# A helical minibinder against the arginine repressor

The target is the arginine repressor of an Actinomycetaceae bacterium, a DNA-binding protein that regulates arginine metabolism.

Target sequence: MTLTVADSSRGGVSKSRRHAIIEEILSTEIISSQPELQDALEKRGISVAQATLSRDLIEVRATKVRDASGRQIYALATHVNNDMFREEAGEQKLKRWAEELLVGVAPAQNLLVLRTPAGAANFLASAIDAARYESVVGCVAGDDTILVICTSAETAQEFADKLLSFGK

Starting binder, 69 residues: SRSMRALLAFFRALAARSPERGDSLMGDFIDHAREEPGLYPGMSAREFRDFVRAYRAVRAEVRRLRAAQ

Predicted complex (target, then binder):
């Protein structure tokens, strides 16, 4: 059995089998670039041109996402659309930004007042909005201050504790 | 603007302490701007590119100062 052009002992590789192998690679290995994916396929006896690989990635609905360590990697869109992956990506961005930008937190009833470096309030506030916490109704950013409106005093305290934990 | 200068000063201080953390945060801002055009009210695509260019100049200055020690 051989691969199409490069001949291998595995025989010809159909598009659907090649896609299944790509999906397996993306689910089990860390792939940050198309050359890396091409190399991983080569190790499995599959030789593909880069243009073909680019089309394959579109067809399997792969996209780049940031992993837990902050690295950009390829992932299947079904995994990205999974609540677990989407939730982790949003919170990881907030965590990274809060680590650098959160100067202070002051809860008051269902409100939080957050402090940032001058000019950074909008950046941090955008990460809070993007994380889409159900306990956060919304927020308003000035230049160095963010007012976060939470659903209750309890959820405000919980969110404050979460934000402060990111600075550790 | 004043906010832009303050933010650049923040990035200068961050990069002086940790070039890697400065670059990581700037990468996040760039990625976010691509996903959300108009990241700041009043910041055009041109102004954002100028901000990124200014950061690169700050980063090069930090590199020279660290090499001089």

The site on the target combines nonpolar and charged surfaces. One helical stretch presents Arg96, Trp97, Glu100 and Leu101. Nearby, a loop from Pro117 to Gly119 leads into a helix bearing Ala120, Asn122, Phe123 and Ser126. The starting binder meets this site with the first two of its three helices and a loop.

All structures and effects on binding described here are computed, not measured. Each design is made from the running best, initially the starting binder, and is compared with it.

## The second helix and the target's aromatic patch

The first design carries Phe29Asp, in the binder's second helix, and underperforms the start in silico by a wide margin. Binder Phe29 rests against target Phe123, whereas the aspartate variant cannot be placed reliably on the target. The likely cost is that a small, charged group, which prefers water, replaces a ring suited to an aromatic neighbour.

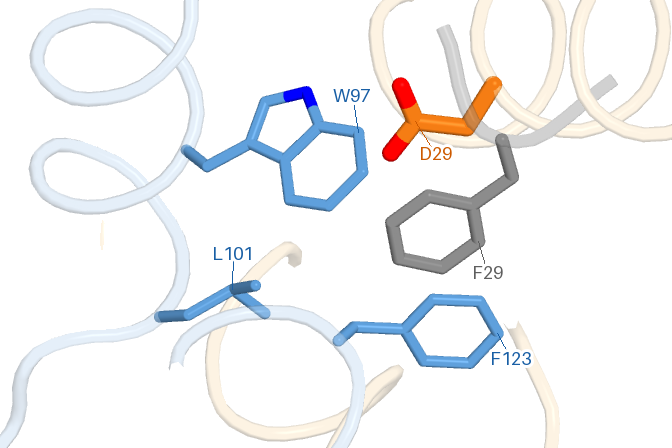
Phe29Asp laid onto the earlier pose, with the old side chain in gray, the new one in orange and target Trp97, Leu101 and Phe123 in blue. Throughout, dashed lines are the polar contacts of just the one model drawn; the text goes by what most predictions agree on, which may be fewer bonds.

Phe29Gln, at the same position, also underperforms severely. Again the prediction finds no dependable binding mode. Glutamine is neutral, so charge alone cannot account for both results; together they suggest that target Phe123 needs a large nonpolar partner.

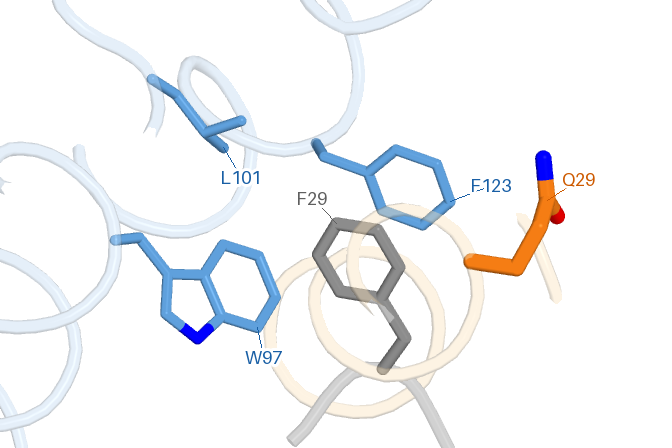
Phe29Gln laid onto the earlier pose, beside target Trp97, Leu101 and Phe123.

## The shared face of the first two helices

A design combining Leu7Thr, Asp28Tyr and Leu39Val greatly underperforms the start in silico, and its position on the target is uncertain. In the start, Leu7 of the first helix lies against target Gly119 and Ala120, while loop residue Leu39 has no lasting contact. Asp28, in the second helix, forms a salt bridge with target Arg96 and a hydrogen bond with Trp97. Tyrosine cannot supply that negative charge, and threonine offers less nonpolar surface than leucine, but the separate effects are unknown.

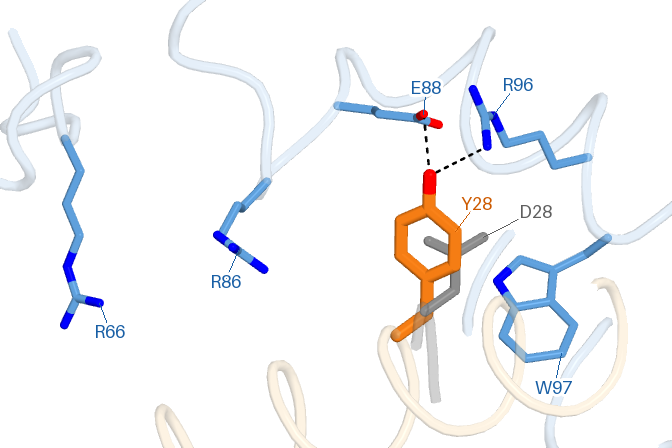
Asp28Tyr, with target Arg66, Arg86, Glu88, Arg96 and Trp97.

With Phe10Met, Asp28Thr and Tyr40Ile, the binder underperforms heavily and yields no trustworthy complex. Phe10, in the first helix, normally sits against target Glu100, Leu101 and Pro117, and the loop's Tyr40 against target Asn122. Two aromatic rings and the charge that pairs with target Arg96 disappear together, so any of the three losses could matter.

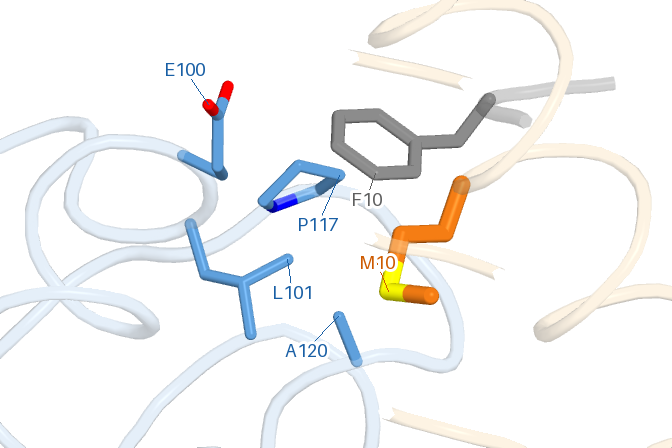
Phe10Met laid onto the earlier pose, among target Glu100, Leu101, Pro117 and Ala120.

## Along the second helix

Asp31His outperforms the start in silico and becomes the running best. Binder Asp31 has no persistent partner in the starting complex, whereas the histidine touches target Thr63 and hydrogen-bonds to it. An imidazole ring offers both a flat surface and polar nitrogens, which plausibly suits threonine's methyl and hydroxyl groups.

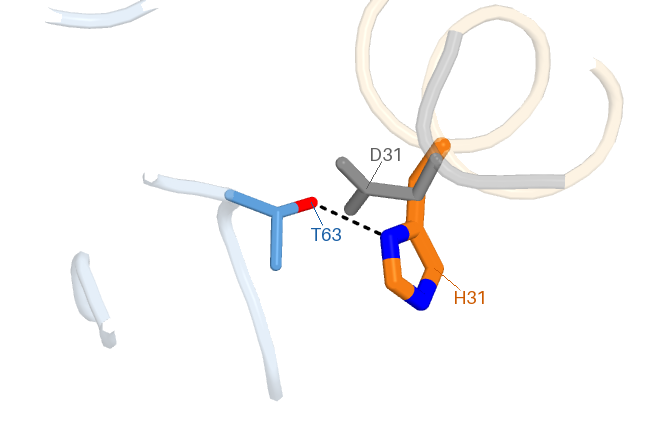
Asp31His beside target Thr63, with the old binder laid onto the new pose.

Adding Leu25Lys, Asp28Leu and Leu39Thr gives a design that underperforms the running best by far, with no reliable placement. In the running best, binder Leu25 nestles among target Trp97, Glu100, Leu101 and Phe123, Asp28 holds target Arg96 and Trp97, and Leu39 touches target Asn122. The substitutions put a charge into a mostly nonpolar patch and a hydrocarbon where a salt bridge stood. Either mismatch could be responsible, and the threonine may contribute.

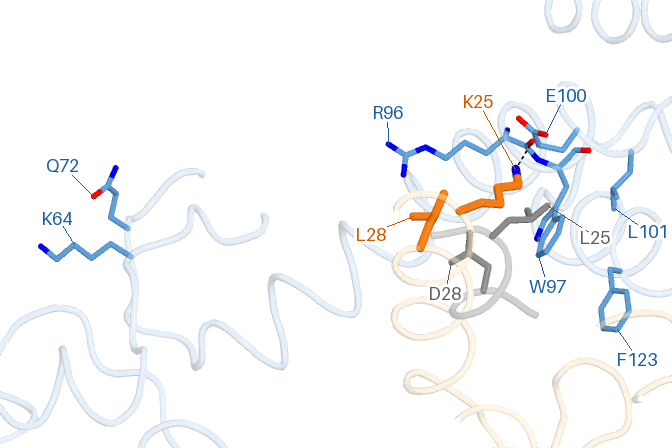
Leu25Lys and Asp28Leu, with target residues including Arg96, Trp97, Glu100, Leu101 and Phe123.

The combination of Arg2Pro, Leu25Ile and His31Asp outperforms the running best in silico by a large margin, and all three substitutions are carried forward. The binder shifts on the target. Position 31, an aspartate once more, gives up target Thr63 and gains a salt bridge with Lys64, hydrogen bonds to Tyr74 and the backbone of Gln34, and contact with Ser33. Binder Asp28 also reaches target Lys64, and binder Ile30 and Arg34 settle against target Pro35.

Ile25 keeps target Trp97, Glu100 and Phe123 but leaves Leu101, and position 2, at the start of the first helix, has no regular partner before or after. Since the starting binder also has Asp31, its new contacts presumably depend on the proline, the isoleucine or both.

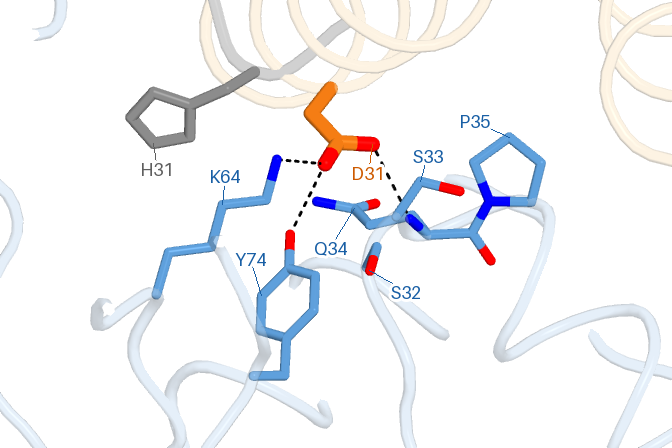
His31Asp near target Ser33, Gln34, Lys64 and Tyr74, with the old binder laid onto the new pose.

## The first helix and target Glu100

Arg12Leu performs about level with the running best in silico and is not retained. Neither side chain at this first-helix position stays in touch with the target, which probably explains why exchanging a charge for a hydrocarbon matters so little.

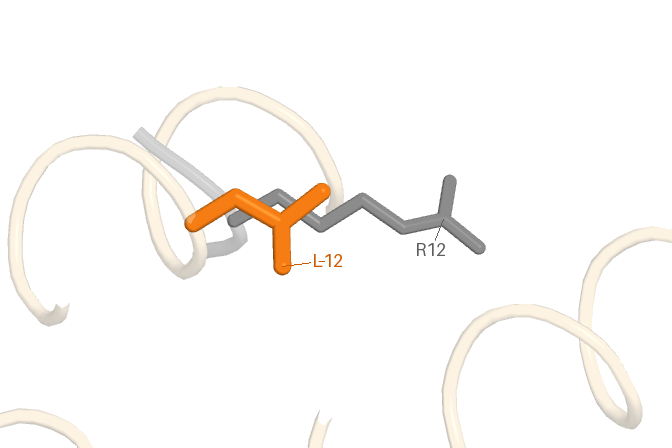
Arg12Leu, with no target residue close enough to be drawn.

Leu14Gly, two residues along, underperforms sharply. Binder Leu14 leans on target Glu100, and with glycine the complex is no longer well defined. Removing the side chain takes away that contact, and glycine's flexibility may also weaken the helix.

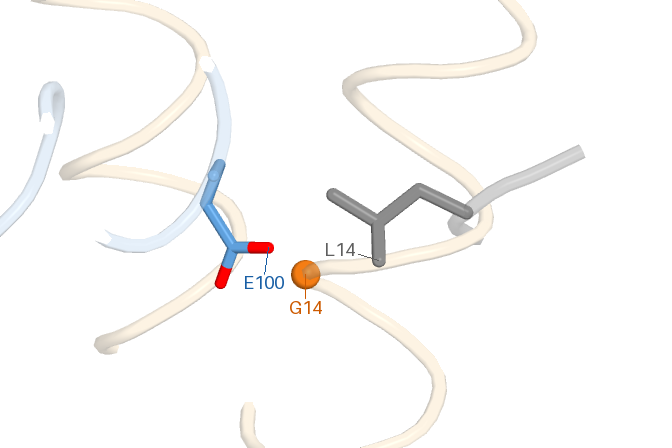
Leu14Gly laid onto the earlier pose, beside target Glu100.

Together, Leu14Phe, Ile25Asn and Arg59Ala strongly underperform in silico, leaving the binding mode unresolved. Phenylalanine brings more bulk to the contact with target Glu100, and asparagine puts a polar amide where isoleucine meets target Trp97 and Phe123. Alanine removes a salt bridge between Arg59, in the third helix, and target Glu36. The result fits a preference for a nonpolar residue at position 25 without isolating it.

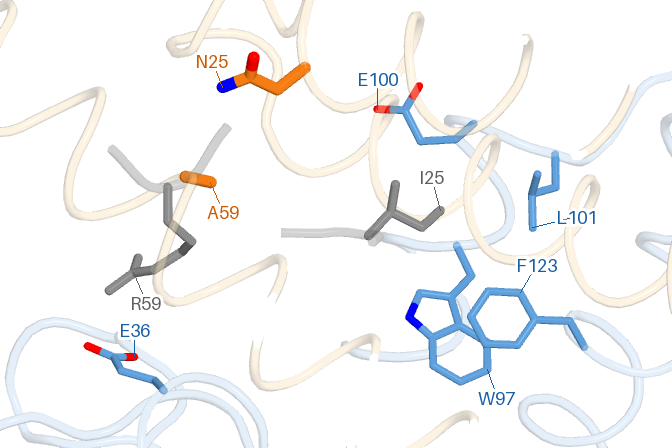
Ile25Asn and Arg59Ala laid onto the earlier pose, with target Glu36, Trp97, Glu100, Leu101 and Phe123.

## The binder's loop and the helix before it

The loop substitution Tyr40Gln underperforms the running best by a wide margin. Binder Tyr40 lies against target Asn122 and Phe123 and hydrogen-bonds to the backbone of Phe123; glutamine makes only a hydrogen bond to Asn122. The binder moves, gaining salt bridges from its Arg17 and Arg21 to target Glu100 and Glu99, respectively. However, Ile25 parts from target Trp97, Asp28 from target Lys64 and Ile30 from target Pro35. The new polar contacts apparently do not make up for these losses.

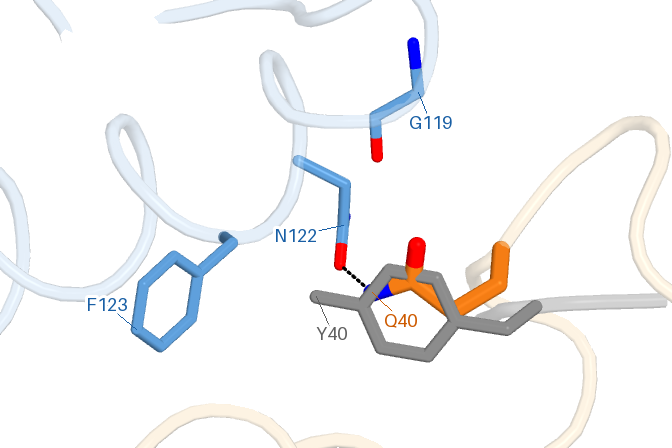
Tyr40Gln, with target Gly119, Asn122 and Phe123.

Tyr40Met also greatly underperforms in silico, this time with no credible placement. Methionine is nonpolar but has neither a ring nor a hydroxyl. Taken with glutamine, it suggests that the surface at target Asn122 and Phe123 prefers tyrosine's combination of flat shape and hydrogen bonding.

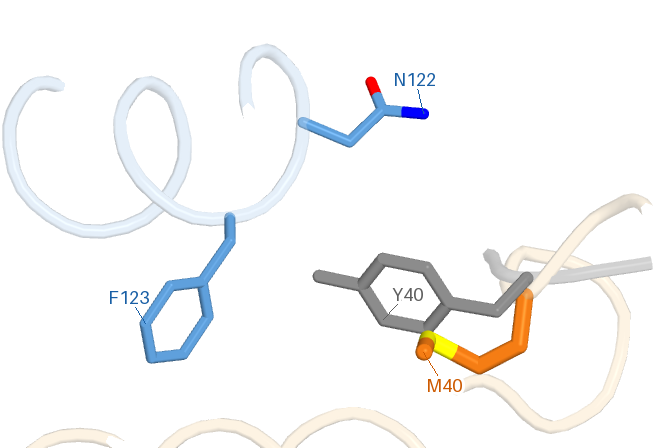
Tyr40Met laid onto the earlier pose, beside target Asn122 and Phe123.

In the second helix, Ile25His, Ile30Met and Asp31Phe produce a design that underperforms severely and cannot be positioned with any certainty. Histidine brings polarity to target Trp97 and Phe123, and methionine replaces a compact branched group against target Pro35. Phenylalanine can reproduce neither aspartate's salt bridge with target Lys64 nor its hydrogen bonds to Tyr74 and Gln34. Each is a plausible cost.

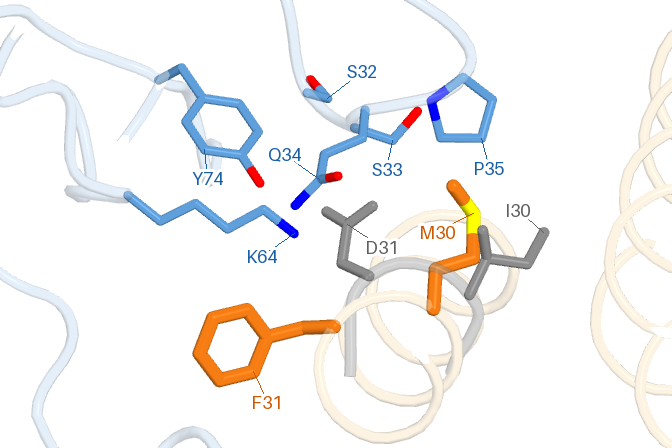
Asp31Phe and Ile30Met laid onto the earlier pose, near target Ser33, Gln34, Pro35, Lys64 and Tyr74.

Leu39Ile roughly matches the running best in silico and is left behind. Binder Leu39 only grazes target Asn122, whereas isoleucine rests against it and forms a hydrogen bond through its own backbone. Binder Asp28 also gains contact with target Phe123. Additional contacts, then, need not improve predicted binding.

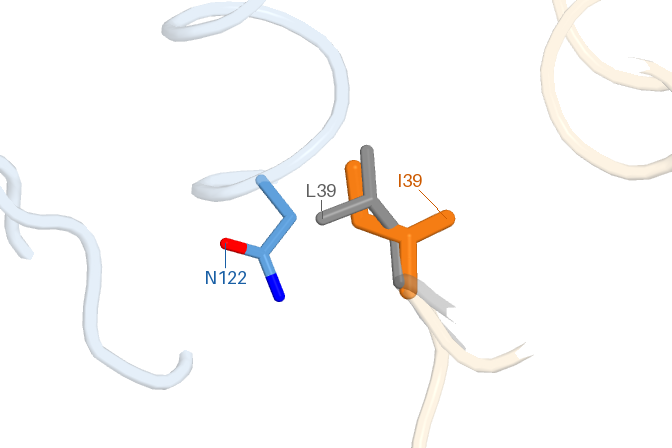
Leu39Ile beside target Asn122.

## The third helix and the rim of the interface

Tyr55His, in the third helix, outperforms the running best in silico and takes its place. Binder Tyr55 hydrogen-bonds to target Ser33 and lies against both Ser33 and Pro35, while the smaller histidine merely brushes Ser33. Elsewhere, binder Asp31 loses its packing against target Gln34, and binder Arg34 loses target Pro35 and Gln38. These changes are all losses and do not explain the improvement.

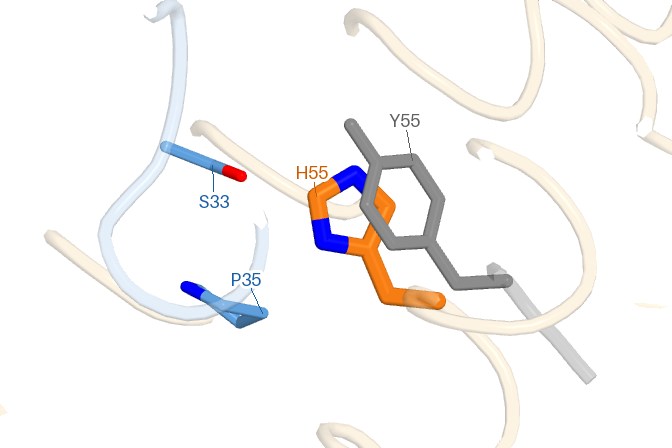
Tyr55His, with target Ser33 and Pro35.

A design with Leu14Met, Tyr40Val and His55Asn underperforms by far, and no dependable complex emerges. Methionine alters the contact with target Glu100, and asparagine replaces a histidine that scarcely reaches target Ser33. Valine removes the tyrosine that engages target Asn122 and the Phe123 backbone. The single substitutions at position 40 make valine a likely contributor, though it is not tested alone.

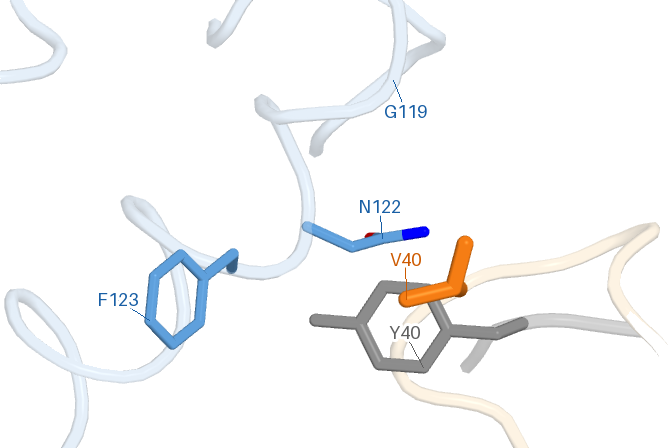
Tyr40Val laid onto the earlier pose, with target Gly119, Asn122 and Phe123.

Asp23Thr, in the second helix, comes out about even in silico and is not kept. Neither residue holds a contact with the target. Binder Phe48 gains target Gln50 while binder His32 loses target Ser126, changes that may offset each other or simply matter little.

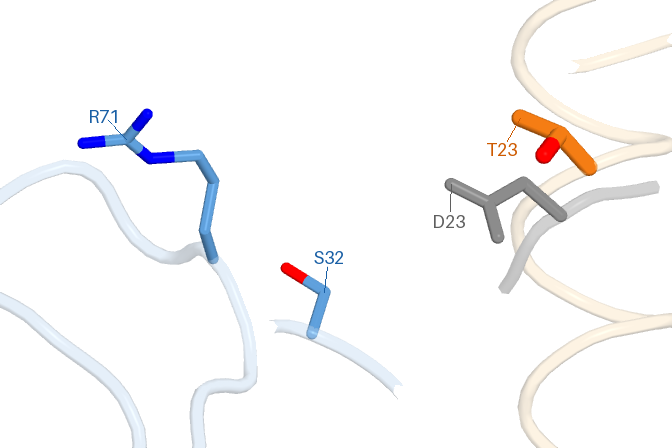
Asp23Thr, with target Ser32 and Arg71.

With Ala9Asp, Arg21Ser and Gly38Gln, the binder performs on a par with the running best, which stays unchanged. Position 9 in the first helix and position 38 in the loop have no consistent partner either way. In the second helix, serine gives up the salt bridge from Arg21 to target Glu100 and hardly reaches that residue. Binder Ile25 and Asp28 gain target Leu101 and Phe123, respectively, and His32 loses target Ser126. The salt bridge appears dispensable, at least in this combination.

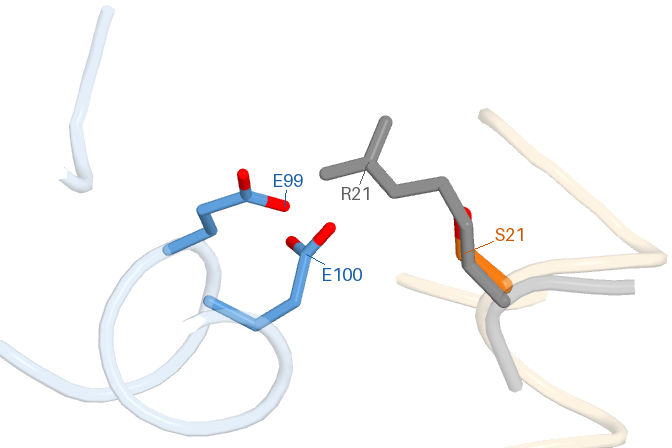
Arg21Ser, with target Glu99 and Glu100.

## The interface as a whole

The best design overall is the one obtained with Tyr55His. It differs from the start by Arg2Pro, Leu25Ile and Tyr55His, far outperforms it in silico, and has a confidently predicted interface.

Final binder: SPSMRALLAFFRALAARSPERGDSIMGDFIDHAREEPGLYPGMSAREFRDFVRAHRAVRAEVRRLRAAQ

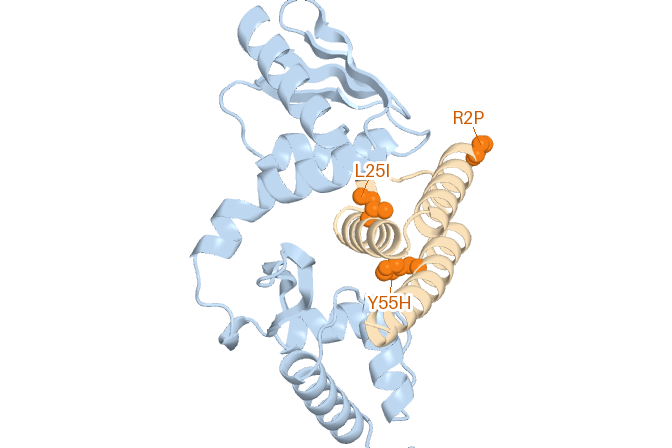
The whole final complex, with the target in pale blue, the binder in pale orange and the side chains that differ from the start as orange spheres.

The predictions favor a nonpolar centre with polar partners around it. The clearest evidence, from single substitutions, supports an aromatic Phe29 against target Phe123, Tyr40 at target Asn122 and the Phe123 backbone, and leucine over glycine at position 14, beside target Glu100. Combined substitutions suggest, less firmly, an aliphatic residue at position 25 against target Trp97 and Phe123, with nonpolar Leu7 and Phe10 covering target Ala120, Leu101 and Pro117.

Around that centre, the modelled complex pairs acidic Asp28 with target Lys64 and Arg96, and Asp31 with target Lys64 and Tyr74, although histidine is preferred at position 31 in the starting sequence. On the third helix, basic Arg56 and Arg59 meet target Asp39, and histidine is favored over tyrosine at position 55. Binder positions 9, 12, 21, 23, 38 and 39 each tolerate at least one substitution. The predictions argue against polar or charged groups at positions 25 and 29, against giving up Tyr40 and, more tentatively, against removing the charge of Asp28.